Student: The target is a phosphoglycerate/bisphosphoglycerate mutase from Acetobacter orientalis: MNSIKPTPPIRLVCFAAPLPPEVKQGCFPAAEARVSVKNIEEILDYTNHFYAAEHIILAPDVHIDPPPLSAALAPLTEPALHDRCHGLWHGQNLRSVPQEALARYVREEDFAPPEGETGHQFQARISTWLLQATLHGCTLVVARPPVVRALAVHALGGQSTLTHHLDSEPETATILTHHAGHWRVRQYGARV

The starting design is a 124-residue nanobody: QVQLVESGGGLVQAGGSLRLSCAASGFLFGLHAMGWYRQAPGKQRELVAAISSGGRTYYGDSVKGRFTISRGNAKNTVYLQMNSLSVEDTAVYYCARILDPYIAKVYPELGDYWGQGTQVTVSS

Predicted starting complex, target first:
Amino acid sequence: MNSIKPTPPIRLVCFAAPLPPEVKQGCFPAAEARVSVKNIEEILDYTNHFYAAEHIILAPDVHIDPPPLSAALAPLTEPALHDRCHGLWHGQNLRSVPQEALARYVREEDFAPPEGETGHQFQARISTWLLQATLHGCTLVVARPPVVRALAVHALGGQSTLTHHLDSEPETATILTHHAGHWRVRQYGARV
Amino acid sequence: QVQLVESGGGLVQAGGSLRLSCAASGFLFGLHAMGWYRQAPGKQRELVAAISSGGRTYYGDSVKGRFTISRGNAKNTVYLQMNSLSVEDTAVYYCARILDPYIAKVYPELGDYWGQGTQVTVSS
Repeated sequence: MNSIKPTPPIRLVCFAAPLPPEVKQGCFPAAEARVSVKNIEEILDYTNHFYAAEHIILAPDVHIDPPPLSAALAPLTEPALHDRCHGLWHGQNLRSVPQEALARYVREEDFAPPEGETGHQFQARISTWLLQATLHGCTLVVARPPVVRALAVHALGGQSTLTHHLDSEPETATILTHHAGHWRVRQYGARV
Repeated sequence: QVQLVESGGGLVQAGGSLRLSCAASGFLFGLHAMGWYRQAPGKQRELVAAISSGGRTYYGDSVKGRFTISRGNAKNTVYLQMNSLSVEDTAVYYCARILDPYIAKVYPELGDYWGQGTQVTVSS
């Protein structure tokens, strides 16, 4: 009785959005900012070299403008895929937070900014979403770079500390496949 | 065991050029951001340049336009091409593995692992 009917294959192409302007200026991400993705057709062309894109899932802190040309690919927003919550640090300059706290933020997965998420909590939120998602065929996920890395960490069977071994590169594609209960990382952080 | 070994330092005349290399071992080099730091006598260590795993580069203001960071992932090596050198560039240059290039620009002591350094001396 160990023969289980195989689940259909699932493919995620995850596009890491550009960095917010405030992050480029040395600040934590702003609480209410949405980052624009302006090249969705190029990202879809890239995706289609691997798998025919059937769905687009969009993080709530990312905006696609202009929208996809195909109405069948209208994005579905998934609230759970927002970037790590930085609480009271949102929008603040990195130099305005205590140096010891910034060091803990970088190195400790149990540290949270005041009213924010720890690295463990962030990873758990993304992993829980992926475990509970009803996915079919090929889905293009468009989210902030730390979310894309967290999806890859889950696919590798890792905990949040695995993020110390993976760069979080904006404007890249990461390809994850799921077969018979197993995730695989086909590609990590390729420039589009 | 993570190891970072710098080479290519030396004495150079002002206006000249040097190329530093950093050989990396003991980790999956292609998955990490890398950087070059320097420390002049009596000064704090500062970020000179950083390069992400995907090749995106970041430079300190004093070296923009003169220095170029690059990486050869097949050889597990990060490079720093230094042009138009001046006396103010005299320092020990360190290769480092970086968790976050933007945070490393603000707090350079947060680099993950460091090499032993290579001396660059610019004479007038």

How does it sit on the target?

Tutor: Every structure and every effect on binding here comes from computation, not experiment. Numbering runs sequentially along each chain, with no antibody scheme.

In CDR1, Leu31 makes a backbone-to-backbone hydrogen bond with target Asp167, and His32 rests against target His165. In CDR2, Ser52 and Ser53 hydrogen-bond to target Glu169 and Asp167 respectively, while Arg56 forms salt bridges with target Glu169 and Glu171. CDR3 is more hydrophobic: its Leu99, Ile103, Val106, Tyr107 and Leu110 cover a patch that includes target Leu94, Leu102 and Val106, and its Tyr102 lies against target Leu19 and Lys24.

Student: Take the Ser53Arg variant. Does binding to the target drop?

Tutor: Yes, it is predicted to drop. Ser53 sits against target Asp167 and hydrogen-bonds to it through both backbone and side chain. The arginine variant has no reliable modelled placement, so I can only infer that a long side chain is a poor substitute for that short hydroxyl, even near acidic residues.

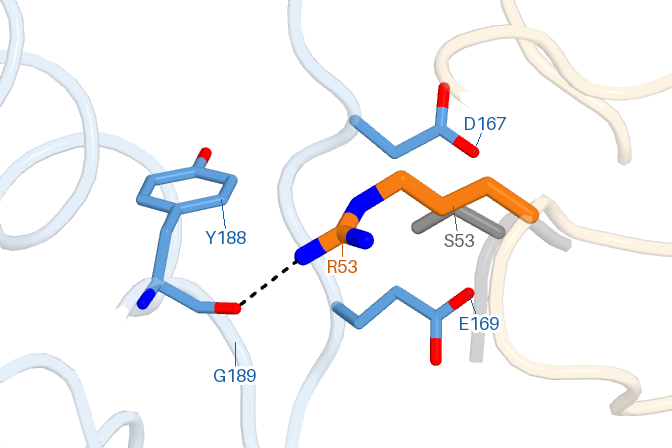
Ser53Arg is shown with the old side chain in gray, the new one in orange, and target Asp167, Glu169, Tyr188 and Gly189 in blue. Throughout, dashed lines are the polar contacts of just the one model drawn; the discussion ignores those that don't recur across predictions.

Student: What would Ser53Asn do to target engagement?

Tutor: Weaker engagement is expected. Asparagine can form hydrogen bonds too, but it is larger and may not meet target Asp167 with serine's geometry. That is tentative, since the variant's pose is uncertain.

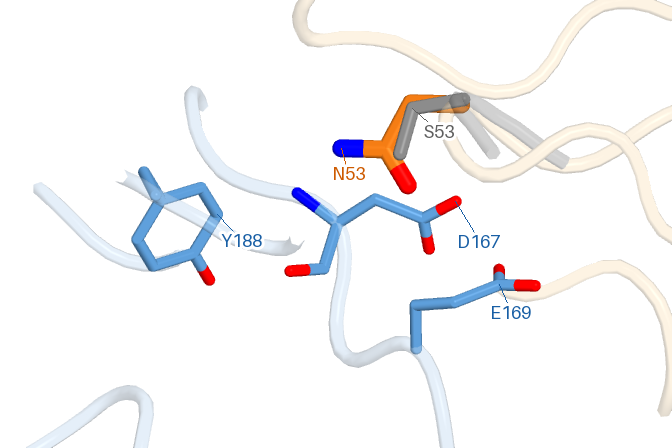
Ser53Asn is laid onto the earlier pose beside target Asp167, Glu169 and Tyr188.

Student: Is Leu31Ile an improvement over the working design?

Tutor: No, it's a predicted step backward. This CDR1 residue bonds to target Asp167 through its backbone, which isoleucine could also do. Branching closer to the main chain might disturb the loop, but there is no dependable structure to check.

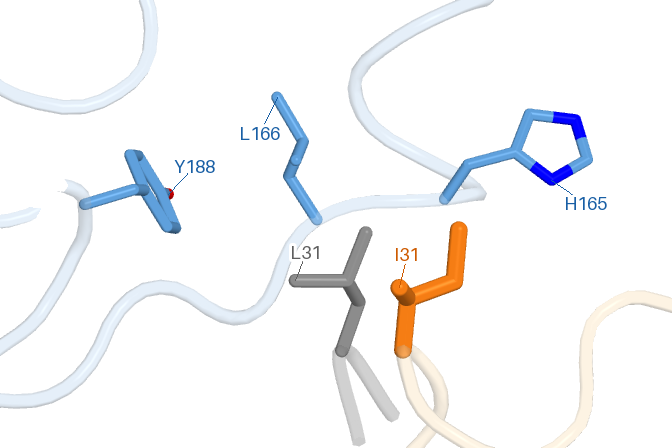
Leu31Ile appears with target His165, Leu166 and Tyr188.

Student: Does binding fall with Ser52Asn?

Tutor: Yes, predicted binding falls. Ser52 in CDR2 hydrogen-bonds to target Glu169, and a hydroxyl is a compact donor for a carboxylate. The bulkier amide may not fit that spacing, though its contacts remain unresolved.

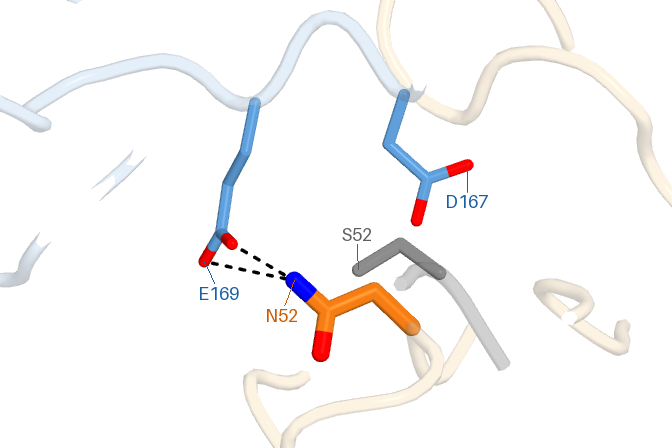
Ser52Asn is drawn beside target Asp167 and Glu169.

Student: Predict the consequence of Leu99Ser.

Tutor: Probably weaker engagement, by the computation. Leu99 in CDR3 leans on target Val106 and His164. The variant cannot be placed with confidence, but a short polar serine would presumably give up much of that nonpolar contact.

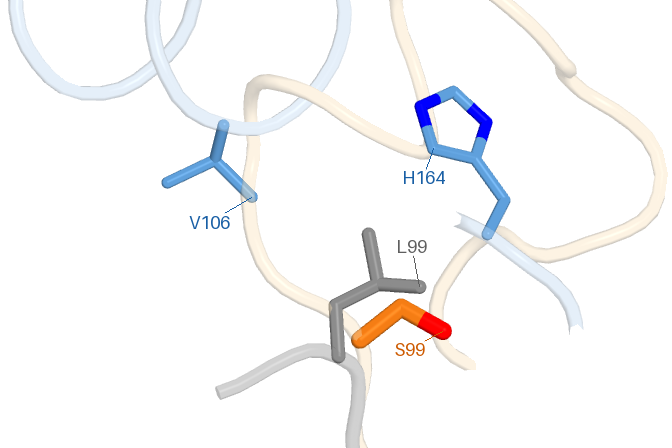
Leu99Ser is overlaid on the earlier pose with target Val106 and His164.

Student: Does Leu31Gln improve on the working design?

Tutor: No, modelled binding is worse. Glutamine lacks isoleucine's early branch, so branching cannot explain both results. Leucine's particular nonpolar shape may support the backbone bond to target Asp167, although the prediction leaves open where glutamine goes.

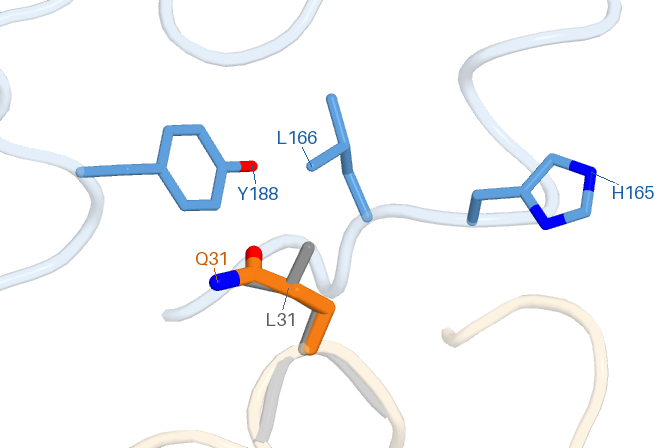
Leu31Gln is set on the earlier pose near target His165, Leu166 and Tyr188.

Student: Judge Gly54Glu: does binding drop?

Tutor: Yes, it drops in the prediction. Gly54 in CDR2 only grazes target Glu169 and Arg191. Glutamate could repel the former, crowd the site or strain a turn that needs glycine. Without a trustworthy pose, I can't separate these.

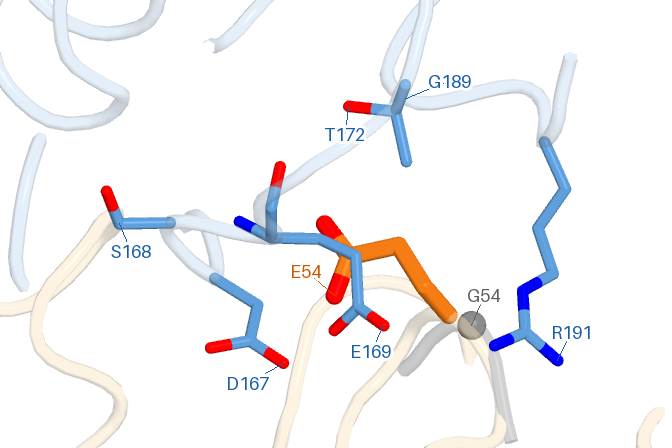
Gly54Glu is laid onto the earlier pose among target residues including Asp167, Glu169 and Arg191.

Student: How should Ala33Gly affect engagement?

Tutor: It is expected to weaken it. Ala33 in CDR1 has only faint contact with target Asp167, and the variant's placement is unclear, so contacts explain little. Removing the methyl group may loosen the loop.

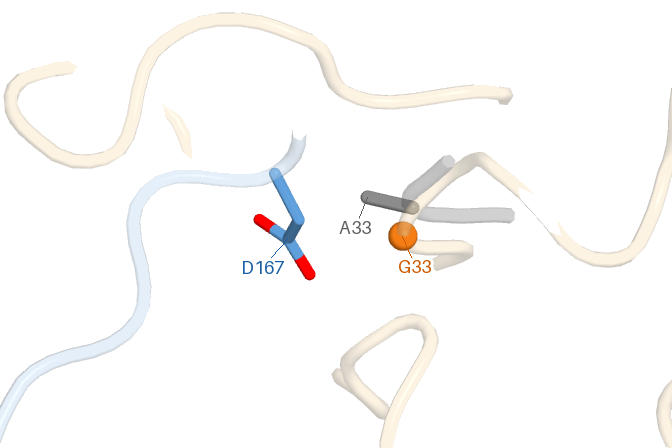
Ala33Gly is shown with target Asp167.

Student: Is Ile103Asn an improvement?

Tutor: No, it's a computed step backward. Ile103 in CDR3 nestles among target Leu94, Leu102, Tyr105 and Val106. No firm pose emerges for the variant, but an amide would likely shed water there without finding good hydrogen-bond partners.

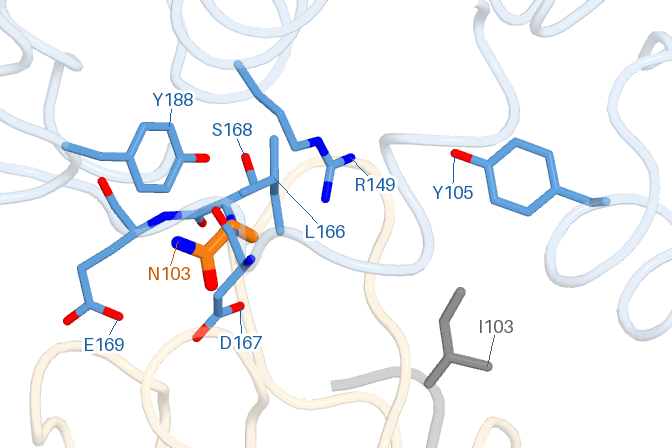
Ile103Asn is overlaid on the earlier pose, with target residues including Tyr105, Arg149 and Asp167.

Student: Does binding drop with Glu109Tyr?

Tutor: Yes, modelled binding drops. Glu109 in CDR3 just brushes target Gln99 and Arg107. Its negative charge may be useful near that arginine, but the tyrosine variant's arrangement is too uncertain to confirm this.

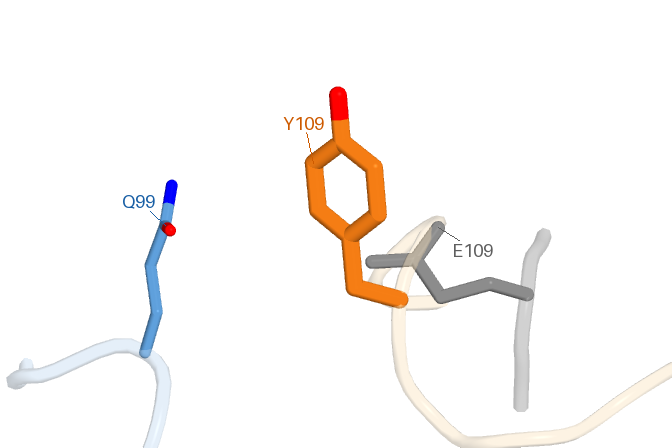
Glu109Tyr appears beside target Gln99.

Student: What do you expect from Leu31Ser?

Tutor: Weaker predicted engagement, with no settled pose to show whether the backbone bond to target Asp167 survives. A small polar residue, a longer polar one and leucine's own isomer all fall short, suggesting that both shape and hydrophobicity matter here.

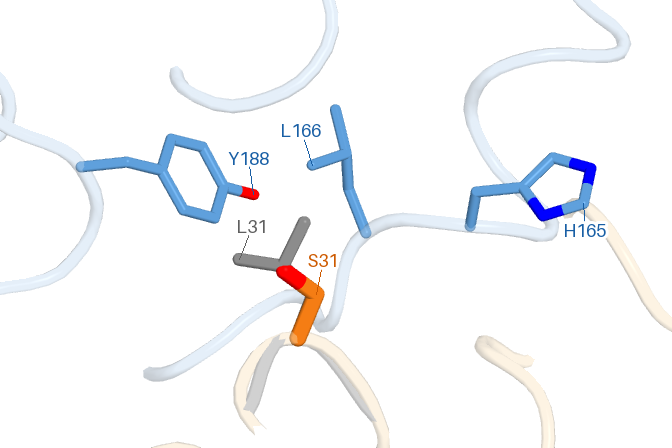
Leu31Ser is set on the earlier pose with target His165, Leu166 and Tyr188.

Student: Does Ile103Phe beat the working design?

Tutor: No, it is predicted to bind less well, so the starting sequence remains the working design. Phenylalanine is hydrophobic, like the patch around target Leu94 and Leu102, but its ring is broad and flat. Taken with the asparagine result, this suggests a need for isoleucine's shape as well as its greasiness, though the ring's position is unreliable.

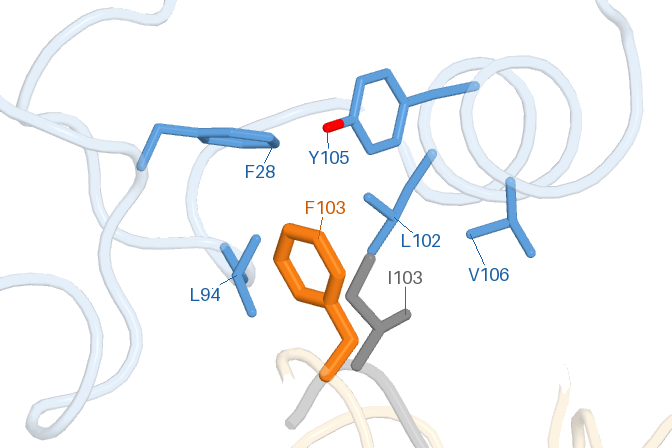
Ile103Phe is laid onto the earlier pose among target Phe28, Leu94, Leu102, Tyr105 and Val106.

Student: Judge Tyr102His: does binding drop?

Tutor: No, predicted binding climbs, and this becomes the working design. Tyr102 in CDR3 presses against target Leu19 and Lys24, whereas histidine only skims target Leu19 and Val23. Binder Arg56 also loses its hydrogen bond to the backbone of target Pro170. These contacts don't explain the gain; perhaps the smaller ring is easier to accommodate.

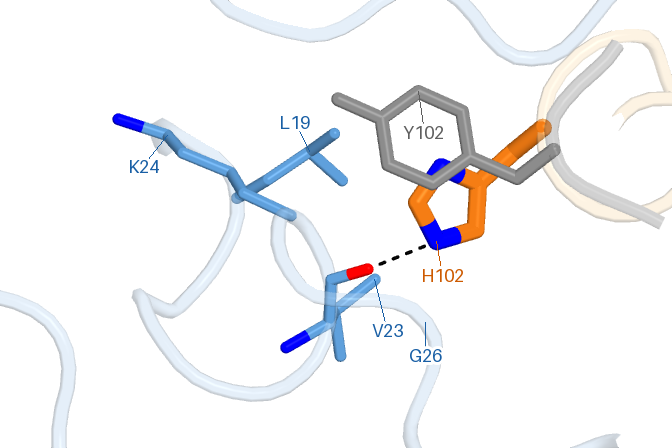
Tyr102His is shown with target Leu19, Val23, Lys24 and Gly26.

Student: Predict the consequence of adding Asp100Gly.

Tutor: Engagement is computed to weaken, so Asp100 stays. Neither residue holds a lasting target contact from this CDR3 position. Elsewhere, binder Ser52 settles against target Glu169, and binder Arg56 gains hydrogen bonds to the backbone of target Pro170 and Glu171. But Arg56 loses its packing against that proline and its salt bridge to Glu171, and binder Leu99 leaves target His164. The losses may outweigh the gains.

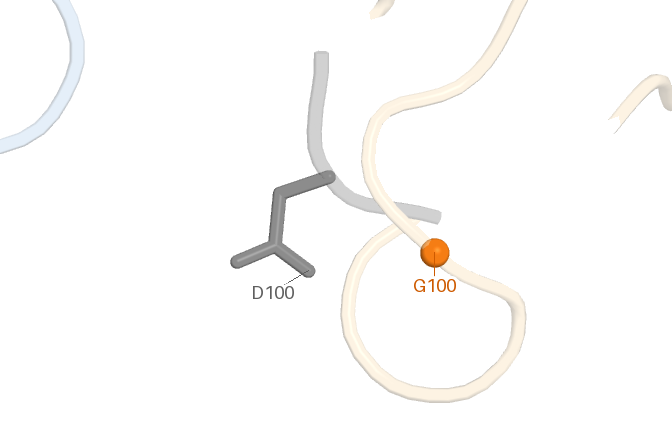
Asp100Gly is shown with no target residue close enough to draw.

Student: Is Ser53Tyr an improvement over the working design?

Tutor: No, it's a large step backward in predicted binding. The variant has no credible docked arrangement. Tyrosine keeps a hydroxyl, but at the far end of a bulky ring, where it probably cannot reproduce serine's close bond to target Asp167.

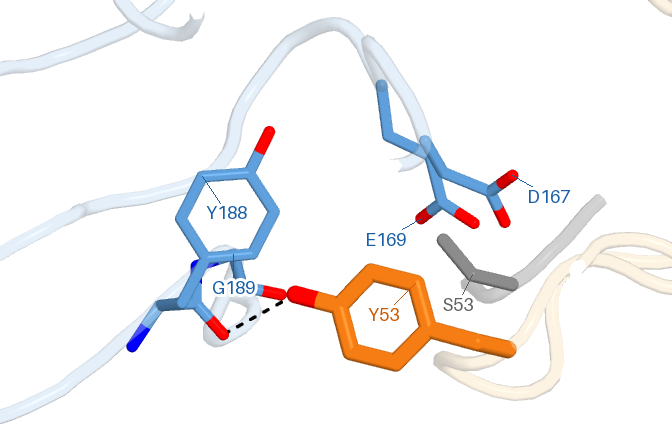
Ser53Tyr appears with target Asp167, Glu169, Tyr188 and Gly189.

Student: Does binding fall with Pro101Leu?

Tutor: No, modelled binding rises, and Leu101 joins His102 in the working design. Pro101 in CDR3 lightly touches target Asp167, while leucine has no persistent target contact. Binder His32 loses a hydrogen bond to the backbone of target His165, binder Arg56 loses packing against target Pro170, and binder Glu109 loses a backbone hydrogen bond to target Arg107. None of that accounts for a gain. Removing proline's constraint may let the loop take a more favorable shape.

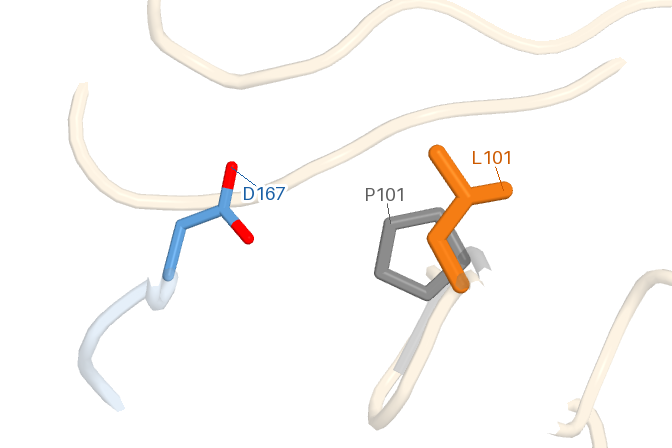
Pro101Leu is drawn with target Asp167.

Student: What would Ser53Arg do on this background?

Tutor: Weaker engagement is predicted, so serine stays. Arginine keeps the backbone bond and packing with target Asp167, reaches target Gly189, and hydrogen-bonds to the backbone of target Tyr188 and Gly189. Binder His32 regains its bond to target His165, and the backbone of binder Leu110 bonds to target Arg107. However, serine's side-chain bonds to target Asp167 and Glu169 are gone. They seem to be worth more than all the additions.

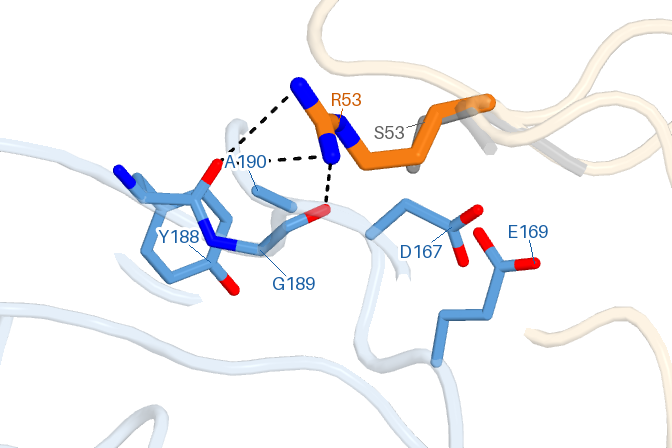
Ser53Arg is shown among target Asp167, Glu169, Tyr188, Gly189 and Ala190.

Student: Is Asp100Gly an improvement over the present working design?

Tutor: Yes, a large predicted improvement, and it is kept. Here Asp100 lies against target Val106, while glycine only grazes target Asp167. Binder Arg56 gains packing against target Glu171 and a hydrogen bond to its backbone, and binder Val106 meets target Gly26. Binder Leu99 loses contact with target His164, and binder Ile103 with target Leu94 and Val106.

The same change is unfavorable when its neighbor is Pro101, so removing the charge is not a sufficient explanation. Glycine's flexibility may help CDR3 resettle only once leucine has replaced that proline.

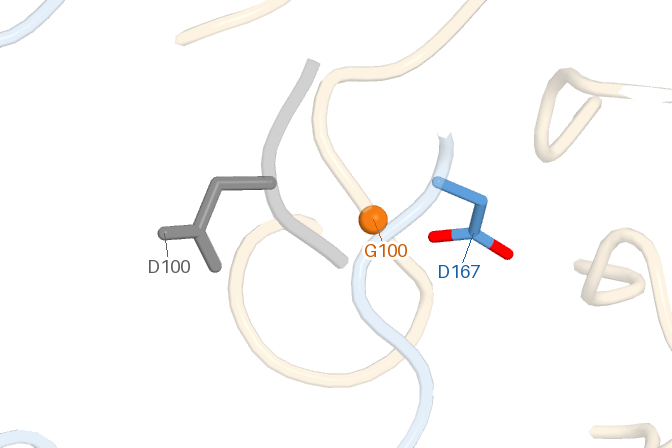
Asp100Gly is shown near target Asp167, with the old binder laid onto the new pose.

Student: Which design is best overall?

Tutor: The one combining Asp100Gly, Pro101Leu and Tyr102His. It is predicted to bind far better than the start, and its interface is modelled with confidence. Its sequence is: QVQLVESGGGLVQAGGSLRLSCAASGFLFGLHAMGWYRQAPGKQRELVAAISSGGRTYYGDSVKGRFTISRGNAKNTVYLQMNSLSVEDTAVYYCARILGLHIAKVYPELGDYWGQGTQVTVSS

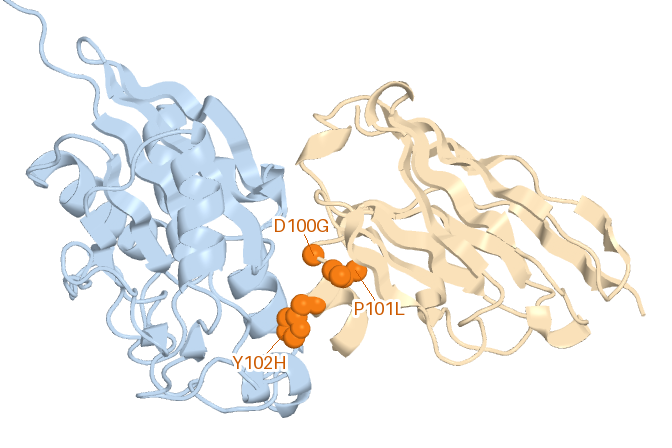
The whole final complex shows the target in pale blue and the binder in pale orange, with side chains that differ from the start as orange spheres.

Student: So what does this target want from a binder?

Tutor: The predictions favor small residues facing the target's acidic loop at Asp167 and Glu169. Binder Ser52 and Ser53 supply hydroxyls, and Gly54 adds a backbone hydrogen bond in the final design. Binder Arg56 forms a salt bridge with target Glu169, and binder His32 holds target His165, though neither is varied. In CDR1, the favored choices are Ala33 and Leu31, which ends up against target Leu166.

Against the target's helices, the models favor hydrophobic side chains: binder Leu99 on target Val106, and binder Tyr107 and Leu110 around target Leu102. Beside them, binder Glu109 ends in a salt bridge with target Arg95. Binder Ile103 is preferred to asparagine or phenylalanine in the starting design, but is not among the final design's main contacts. The favored stretch of CDR3 is Gly100, Leu101 and His102, with the histidine finally resting on target Leu19, Val23 and Lys24 and bonding to the backbone of Val23.

The predictions argue against larger side chains at binder positions 52 to 54, polar replacements for Leu31, Leu99 or Ile103, tyrosine at 109, and glycine at 100 while proline remains at 101.